User: What is the target, and where does the binder sit?

Reply: It is a PRC-barrel domain-containing protein from Pseudomonadota. The site spans several strands and nearby loops, one rich in glycine and hydrophobic residues. All structures and binding changes here are computational predictions, not observations.

User: Here are the starting sequences.

Target: MIDINSNIYDTGPGNNDHKGPGPELMGARTLTGDNVVNHADEYLGEVKEIMLDMQAGRIAYVVVAHGGLLGIGEKLFAIPWTALTLDTVNKRFILNIEKSHFDNAPGFDPEQWPDMADEIWVDSVHAHYGTKT

Minibinder: SIEIENFSPEDRPLLEELERVLERGDDVRFASEIREIMEEAERLGDNFWANAARYFIDRADDIIDTASPLFRSMLEYFKENLRLRLAALAQ

Predicted complex (target, then binder):
Amino acid sequence: MIDINSNIYDTGPGNNDHKGPGPELMGARTLTGDNVVNHADEYLGEVKEIMLDMQAGRIAYVVVAHGGLLGIGEKLFAIPWTALTLDTVNKRFILNIEKSHFDNAPGFDPEQWPDMADEIWVDSVHAHYGTKT
Amino acid sequence: SIEIENFSPEDRPLLEELERVLERGDDVRFASEIREIMEEAERLGDNFWANAARYFIDRADDIIDTASPLFRSMLEYFKENLRLRLAALAQ
């Protein structure tokens, strides 16, 4: 067998045992600090926070720090979970965009988080990354 | 390249920690460890921060040509950010 990127595990266990339970589980704290990279192996930033939809029990956004160091010039970017691929082997998130894409992204200051329930903000973020709300 | 012995004794513990992170070249933890070190340097004072930044830039230049593509991208990212802030401090 064959389906390397298919969810042959979406009804069963891990890759070495195609019959087990669902996808891998990870602690939320384990994800914080992970690198975010693109397919060209360019470093895009670091995961700072995981935003959970508490109603649905799902990850809504991964908040990534990009720019600056030590907070000066650093901005945060909320990236929809569905725009990201988690690489558990290399312990990183993959986002297939160019580094310059953040120039136009809806970023925010660490001290001024947006109202993430605001439909205008939500639509703008998903439009930027080409994802559905 | 810059040697740690060329800095004052007060700088050395911080610079030795920075060197250990750079030598290890572990891209998984690199960003968080560098951030912690530079935050410590900032708490110690602008001179400590500036010396750590200069050491990082010099050492990164020594190792960047042999770094993996991702690690090279990380070194370039942090070099640029530190260089910009060093320039701001000089004003």

The first round is P69K. Binder P69, in helix 4, rests against target D41. What happens?

Reply: Computed binding goes down sharply, and no reliable pose emerges. Lysine might seem to suit an aspartate, but proline's rigid ring may matter more for shaping this end of the helix.

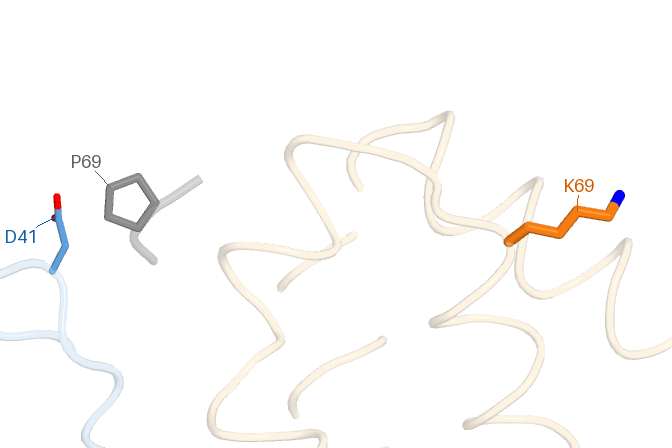
P69K laid onto the earlier pose near target D41, with the old side chain gray, the new one orange and target residues blue. These views use one predicted model apiece and draw its polar contacts as dashes; the discussion ignores those that don't recur across predictions.

User: What about L70R? Binder L70 lies against target V37, D41 and Y43.

Reply: The swap is predicted to be strongly deleterious. The binder cannot be placed with confidence, perhaps because a charged group fits poorly against valine and an aromatic ring.

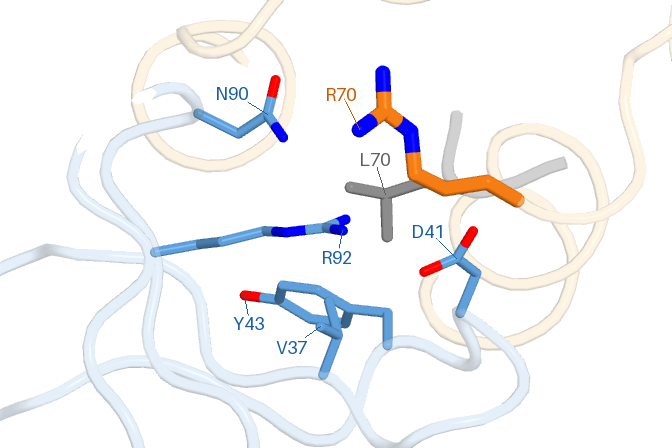
L70R with target V37, D41, Y43, N90 and R92.

User: Next come A31M, E42D and F78L. In binder helix 2, A31 contacts target Y43 and E42 grazes target L70. In helix 4, F78 meets target Y43 and L69.

Reply: Together they are predicted to be beneficial, and all three carry forward in the best design so far. M31 contacts target Y43, D42 has no lasting partner, and L78 only brushes target L69. Binder V28 gains a backbone hydrogen bond to target N35. Methionine may cover the tyrosine ring better than alanine, though no swap can be credited alone.

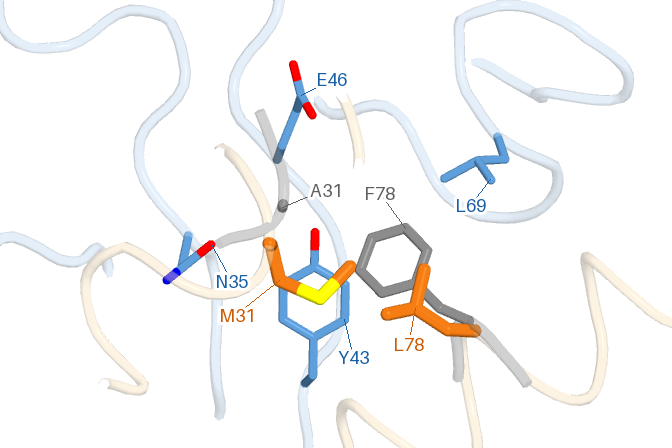
A31M and F78L with target N35, Y43, E46 and L69.

User: From there, what about M31S, M38L and N81E? M31 touches target Y43, M38 touches target L70, and N81 hydrogen-bonds to the backbone of target G68.

Reply: This set is expected to reduce affinity greatly. S31 hydrogen-bonds to Y43, L38 still meets target L70, and E81 keeps the backbone bond while reaching target L69. These contacts do not explain the drop, although serine offers less nonpolar surface.

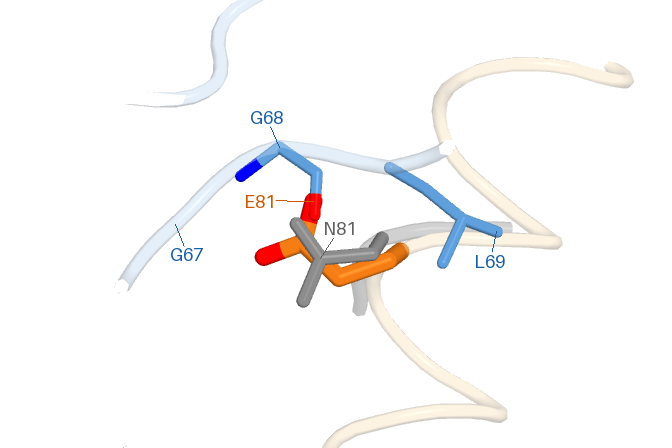
N81E with target G67, G68 and L69.

User: And L70P, Y77F and R85A? Binder L70 covers target V37, D41 and Y43. Y77 lies against target Y43 and bonds to the G67 backbone, while R85 contacts target I72.

Reply: They are predicted to destabilize the complex severely. P70 keeps only D41, F77 retains its packing and adds target H66 but loses the hydrogen bond, and A85 hardly reaches I72. Lost packing, the missing hydroxyl and proline's effect on the helix could all contribute.

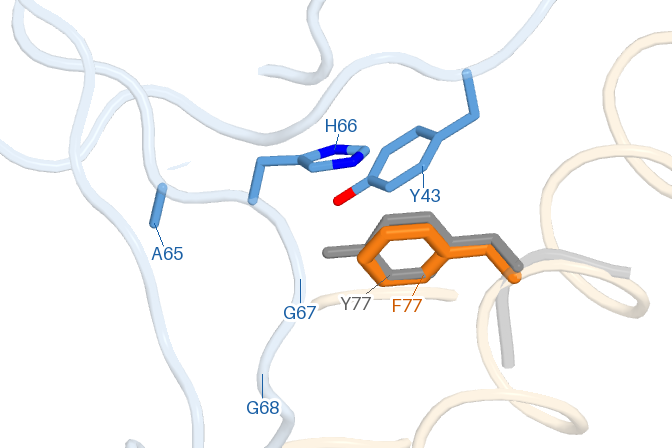
Y77F with target Y43, H66, G67 and G68.

User: How do E39V, L70Y and N81K fare? Binder E39 touches target L70, binder L70 sits on target V37, D41 and Y43, and N81 bonds to target G68.

Reply: Computed binding falls steeply, leaving no dependable pose. Tyrosine may be too bulky for leucine's place, but the two charge changes could also be responsible.

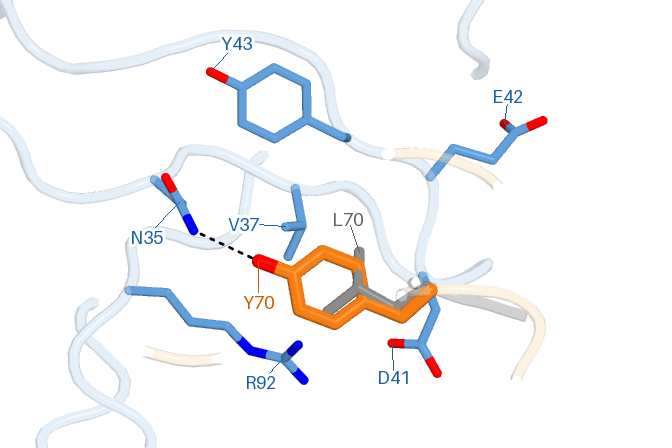
L70Y with target V37, D41, Y43 and R92.

User: The next round is W49V, in binder helix 3. W49 makes no lasting contact with the target.

Reply: It is predicted to boost binding, so V49 joins the best design so far. Valine has no steady target partner either, but binder L78 now settles against target L69. The effect is presumably indirect, perhaps through how the binder's helices fit together.

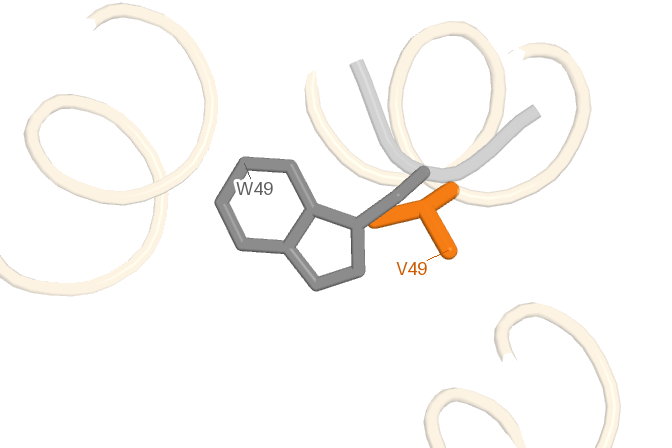
W49V, with no target residue close enough to be drawn.

User: What of M31A, R35E and L70R? M31 contacts target Y43. R35 forms a salt bridge with target E46, bonds to the G33 backbone and touches target L70. Binder L70 meets target V37, D41 and Y43.

Reply: The combination is predicted to be highly deleterious, with no trustworthy pose. Glutamate at 35 would probably repel E46, but L70R already fares poorly alone, so the causes cannot be separated.

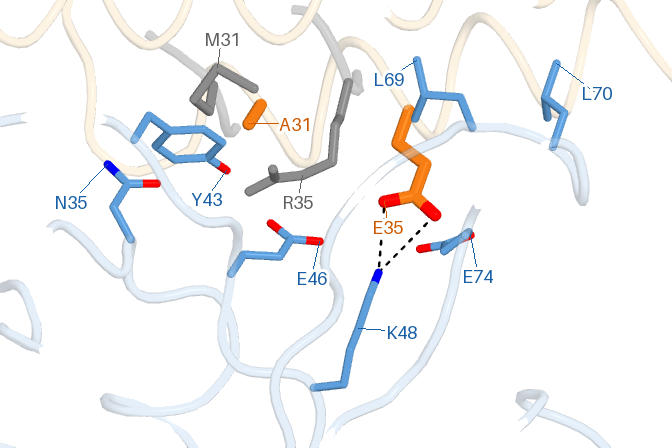
R35E and M31A with target N35, Y43, E46, K48 and L70.

User: Suppose the only swap is R85V, where the arginine leans on target I72.

Reply: That is expected to reduce affinity substantially. V85 contacts target L69 and L70 instead. Binder V28 loses its contacts with target N35 and K91, and R35 packs less against target E46. Arginine's reach may help seat the binder, and valine is also less suited to helices.

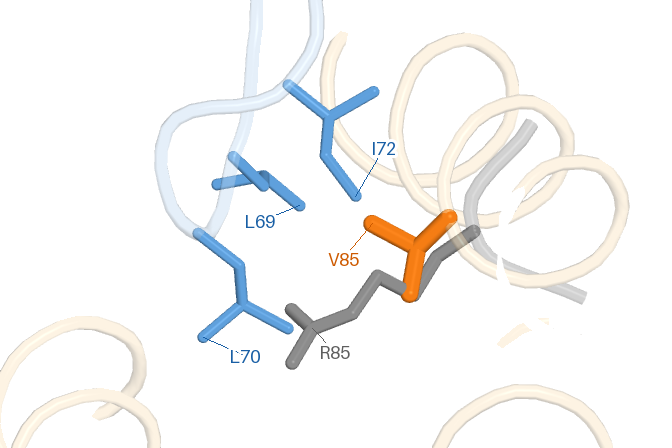
R85V with target L69, L70 and I72.

User: Consider M31A, Y77A and N81E. M31 and Y77 both touch target Y43, Y77 now bonds to the backbones of target G67 and G68, and N81 bonds to G68.

Reply: These swaps are predicted to diminish binding greatly. The pose shifts: A31 meets target L69, A77 has no steady contact, and E81 bonds to the backbones of target L69 and L70. Binder R35 ends up near the like-charged target K48. Removing two large side chains from Y43 plausibly lets the binder slide.

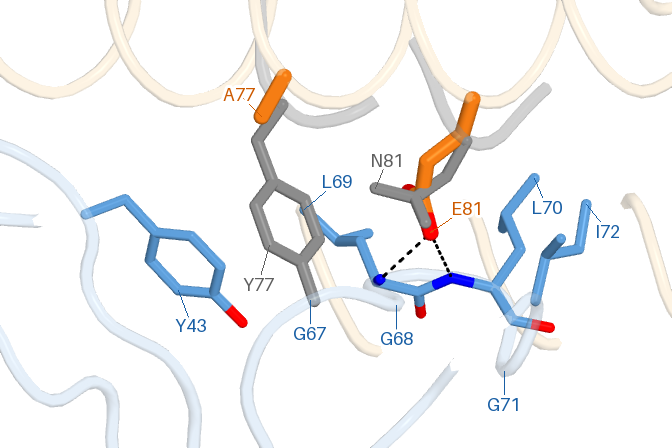
N81E and Y77A with target Y43 and the loop from G67 to I72.

User: What about V28E, M38I and R85V? V28 touches target K91 and bonds through its backbone to target N35. M38 contacts target L69 and L70, and R85 contacts target I72.

Reply: Computed binding goes far down, and the binder's placement becomes uncertain. R85V could account for that alone, so little can be concluded about the other two.

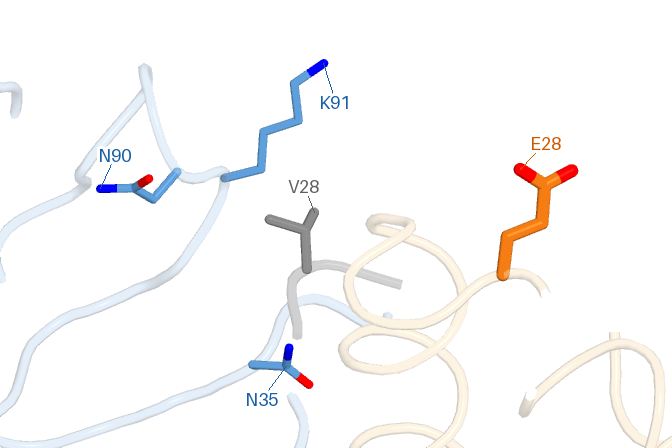
V28E laid onto the earlier pose, with target N35, N90 and K91.

User: Next are D27E, M31Y and P69K. The backbone of binder D27 bonds to target N35, M31 meets target Y43, and P69 meets target D41.

Reply: They are predicted to destabilize the complex markedly. No convincing pose appears, as with P69K alone, so that swap is a likely contributor.

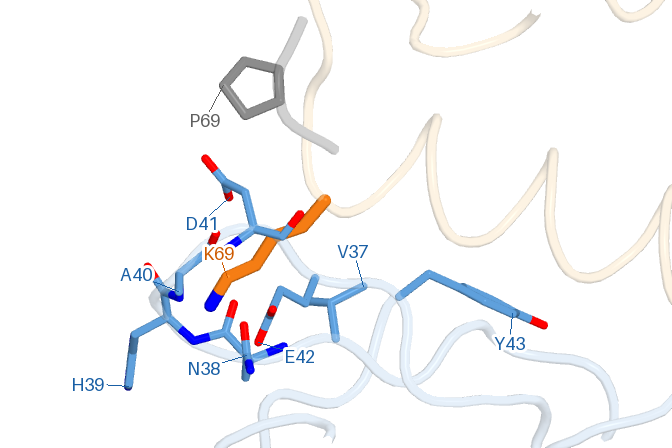
P69K laid onto the earlier pose, with target residues V37 through Y43.

User: How does L70R alone behave in the best design so far? The leucine still contacts target V37, D41 and Y43.

Reply: Again it is predicted to be strongly deleterious. This time there is a pose, in which R70 keeps only D41 and sits near target R92. Binder D27 and V28 lose their bonds to target N35, and Y77 loses its bond to target G68. Lost hydrophobic packing and charge repulsion probably both count.

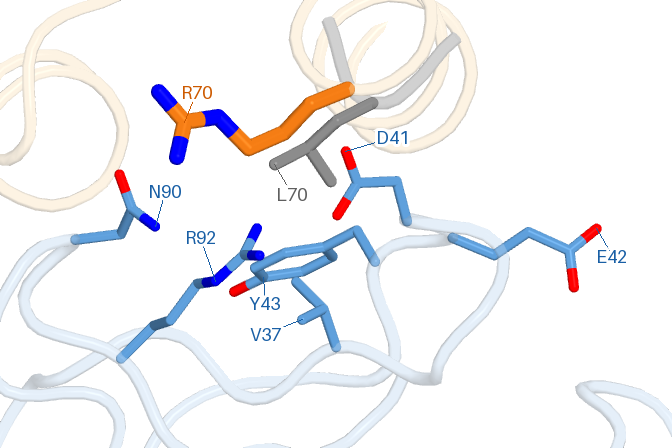
L70R with target V37, D41, E42, Y43, N90 and R92.

User: And N81E by itself? N81 rests on target G68 and hydrogen-bonds to its backbone.

Reply: The swap is predicted to be neutral, and the best design so far keeps N81. E81 preserves a bond to G68 and also touches target G67, so either polar side chain seems adequate. That points toward the accompanying swaps in the earlier rounds containing N81E.

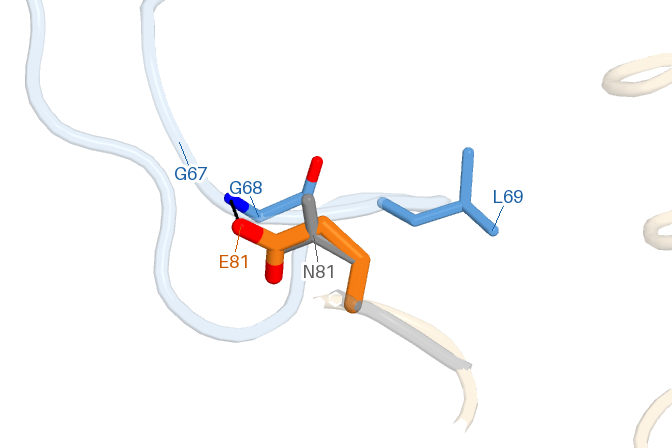
N81E beside target G67, G68 and L69.

User: What happens with M31L, E39H and Y77Q? M31 contacts target Y43, E39 contacts target L70, and Y77 links target Y43 with the G67 and G68 backbones.

Reply: Computed binding drops heavily, with no reliable pose to inspect. Glutamine can hydrogen-bond but lacks tyrosine's ring and reach, which may matter, though any of the three could contribute.

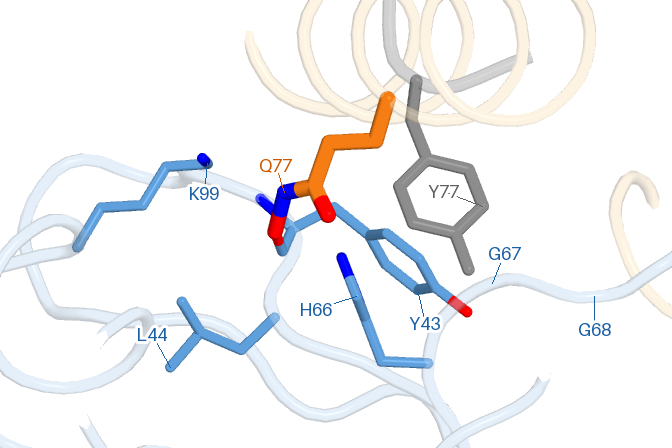
Y77Q with target Y43, H66, G67, G68 and K99.

User: How about M74L? Binder M74, in helix 4, sits against target Y43.

Reply: It is expected to reduce affinity by a large margin. L74 still touches Y43, but binder L70 no longer does. V28 also loses its bond to target N35, and R35 its packing against target E46. Branched leucine may fit less well than flexible methionine and displace its neighbours.

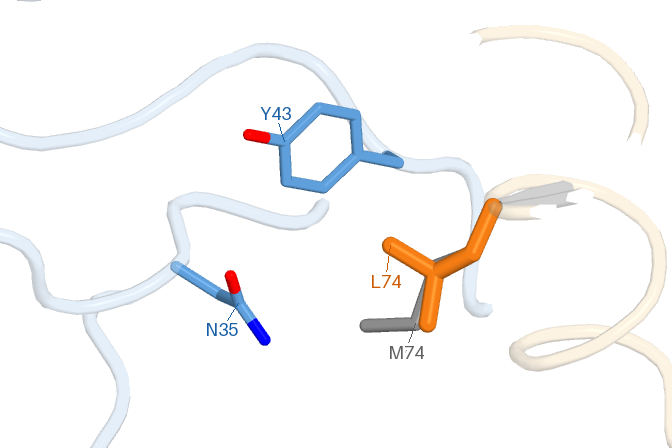
M74L with target N35 and Y43.

User: And M31A, M38I and Y77E? M31 meets target Y43, M38 meets target L69 and L70, and Y77 contacts target Y43, G67 and G68.

Reply: This round is predicted to diminish binding severely. A31 still touches Y43, I38 keeps only target L70, and E77 trades tyrosine's contacts for a salt bridge with target K99. Binder R29 gains one with target D34, but R35 nears target K48, and V28, E39 and S73 lose contacts. The new charge pairs apparently cannot make up for what is lost.

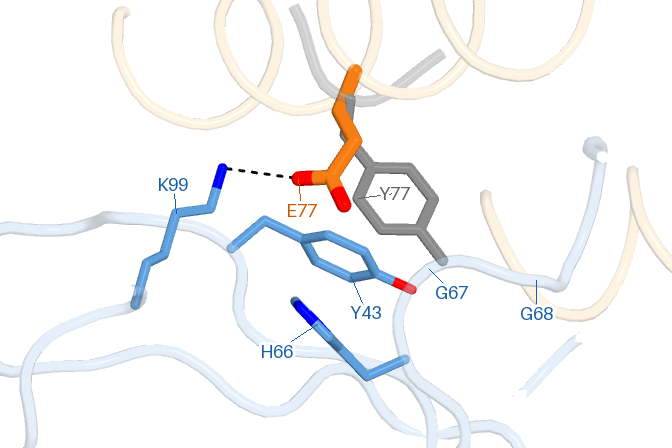
Y77E with target Y43, H66, G67, G68 and K99.

User: Which design ranks highest overall?

Reply: It carries A31M, E42D, W49V and F78L. Its computed binding is far better than the start's, and its interface is predicted with confidence.

Sequence: SIEIENFSPEDRPLLEELERVLERGDDVRFMSEIREIMEEADRLGDNFVANAARYFIDRADDIIDTASPLFRSMLEYLKENLRLRLAALAQ

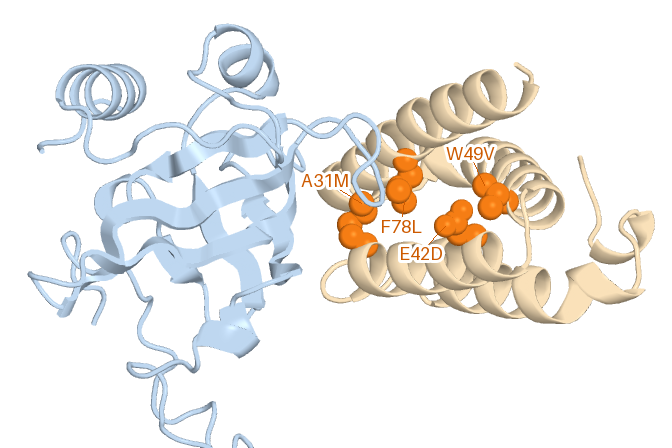
The whole final complex, with the target pale blue, the binder pale orange and side chains that differ from the start as orange spheres.

User: So what does this target want from a binder?

Reply: The predictions favor nonpolar side chains around target Y43: leucine at binder position 70, methionine at 74 and 31, and tyrosine at 77, whose hydroxyl can reach the G67 and G68 backbones. They also favor binder P69 against target D41, and the long R85 against target I72. Single swaps support the choices at 69, 70, 74 and 85, while those at 31 and 77 rest on combined swaps.

In the modelled complex, binder M38, L78 and L82 cover target L69, and R35, M38 and E39 meet target L70. Polar contacts complete the interface: binder R35 pairs with target E46, the D27 and V28 backbones bond to target N35, and S73 bonds to the target Y43 backbone. Binder position 81 accepts asparagine or glutamate, and away from the interface, valine is favored over tryptophan at 49.

The predictions argue against lysine at 69, arginine at 70, leucine at 74 and valine at 85, and, less certainly, against replacing Y77 or reversing the charge of R35.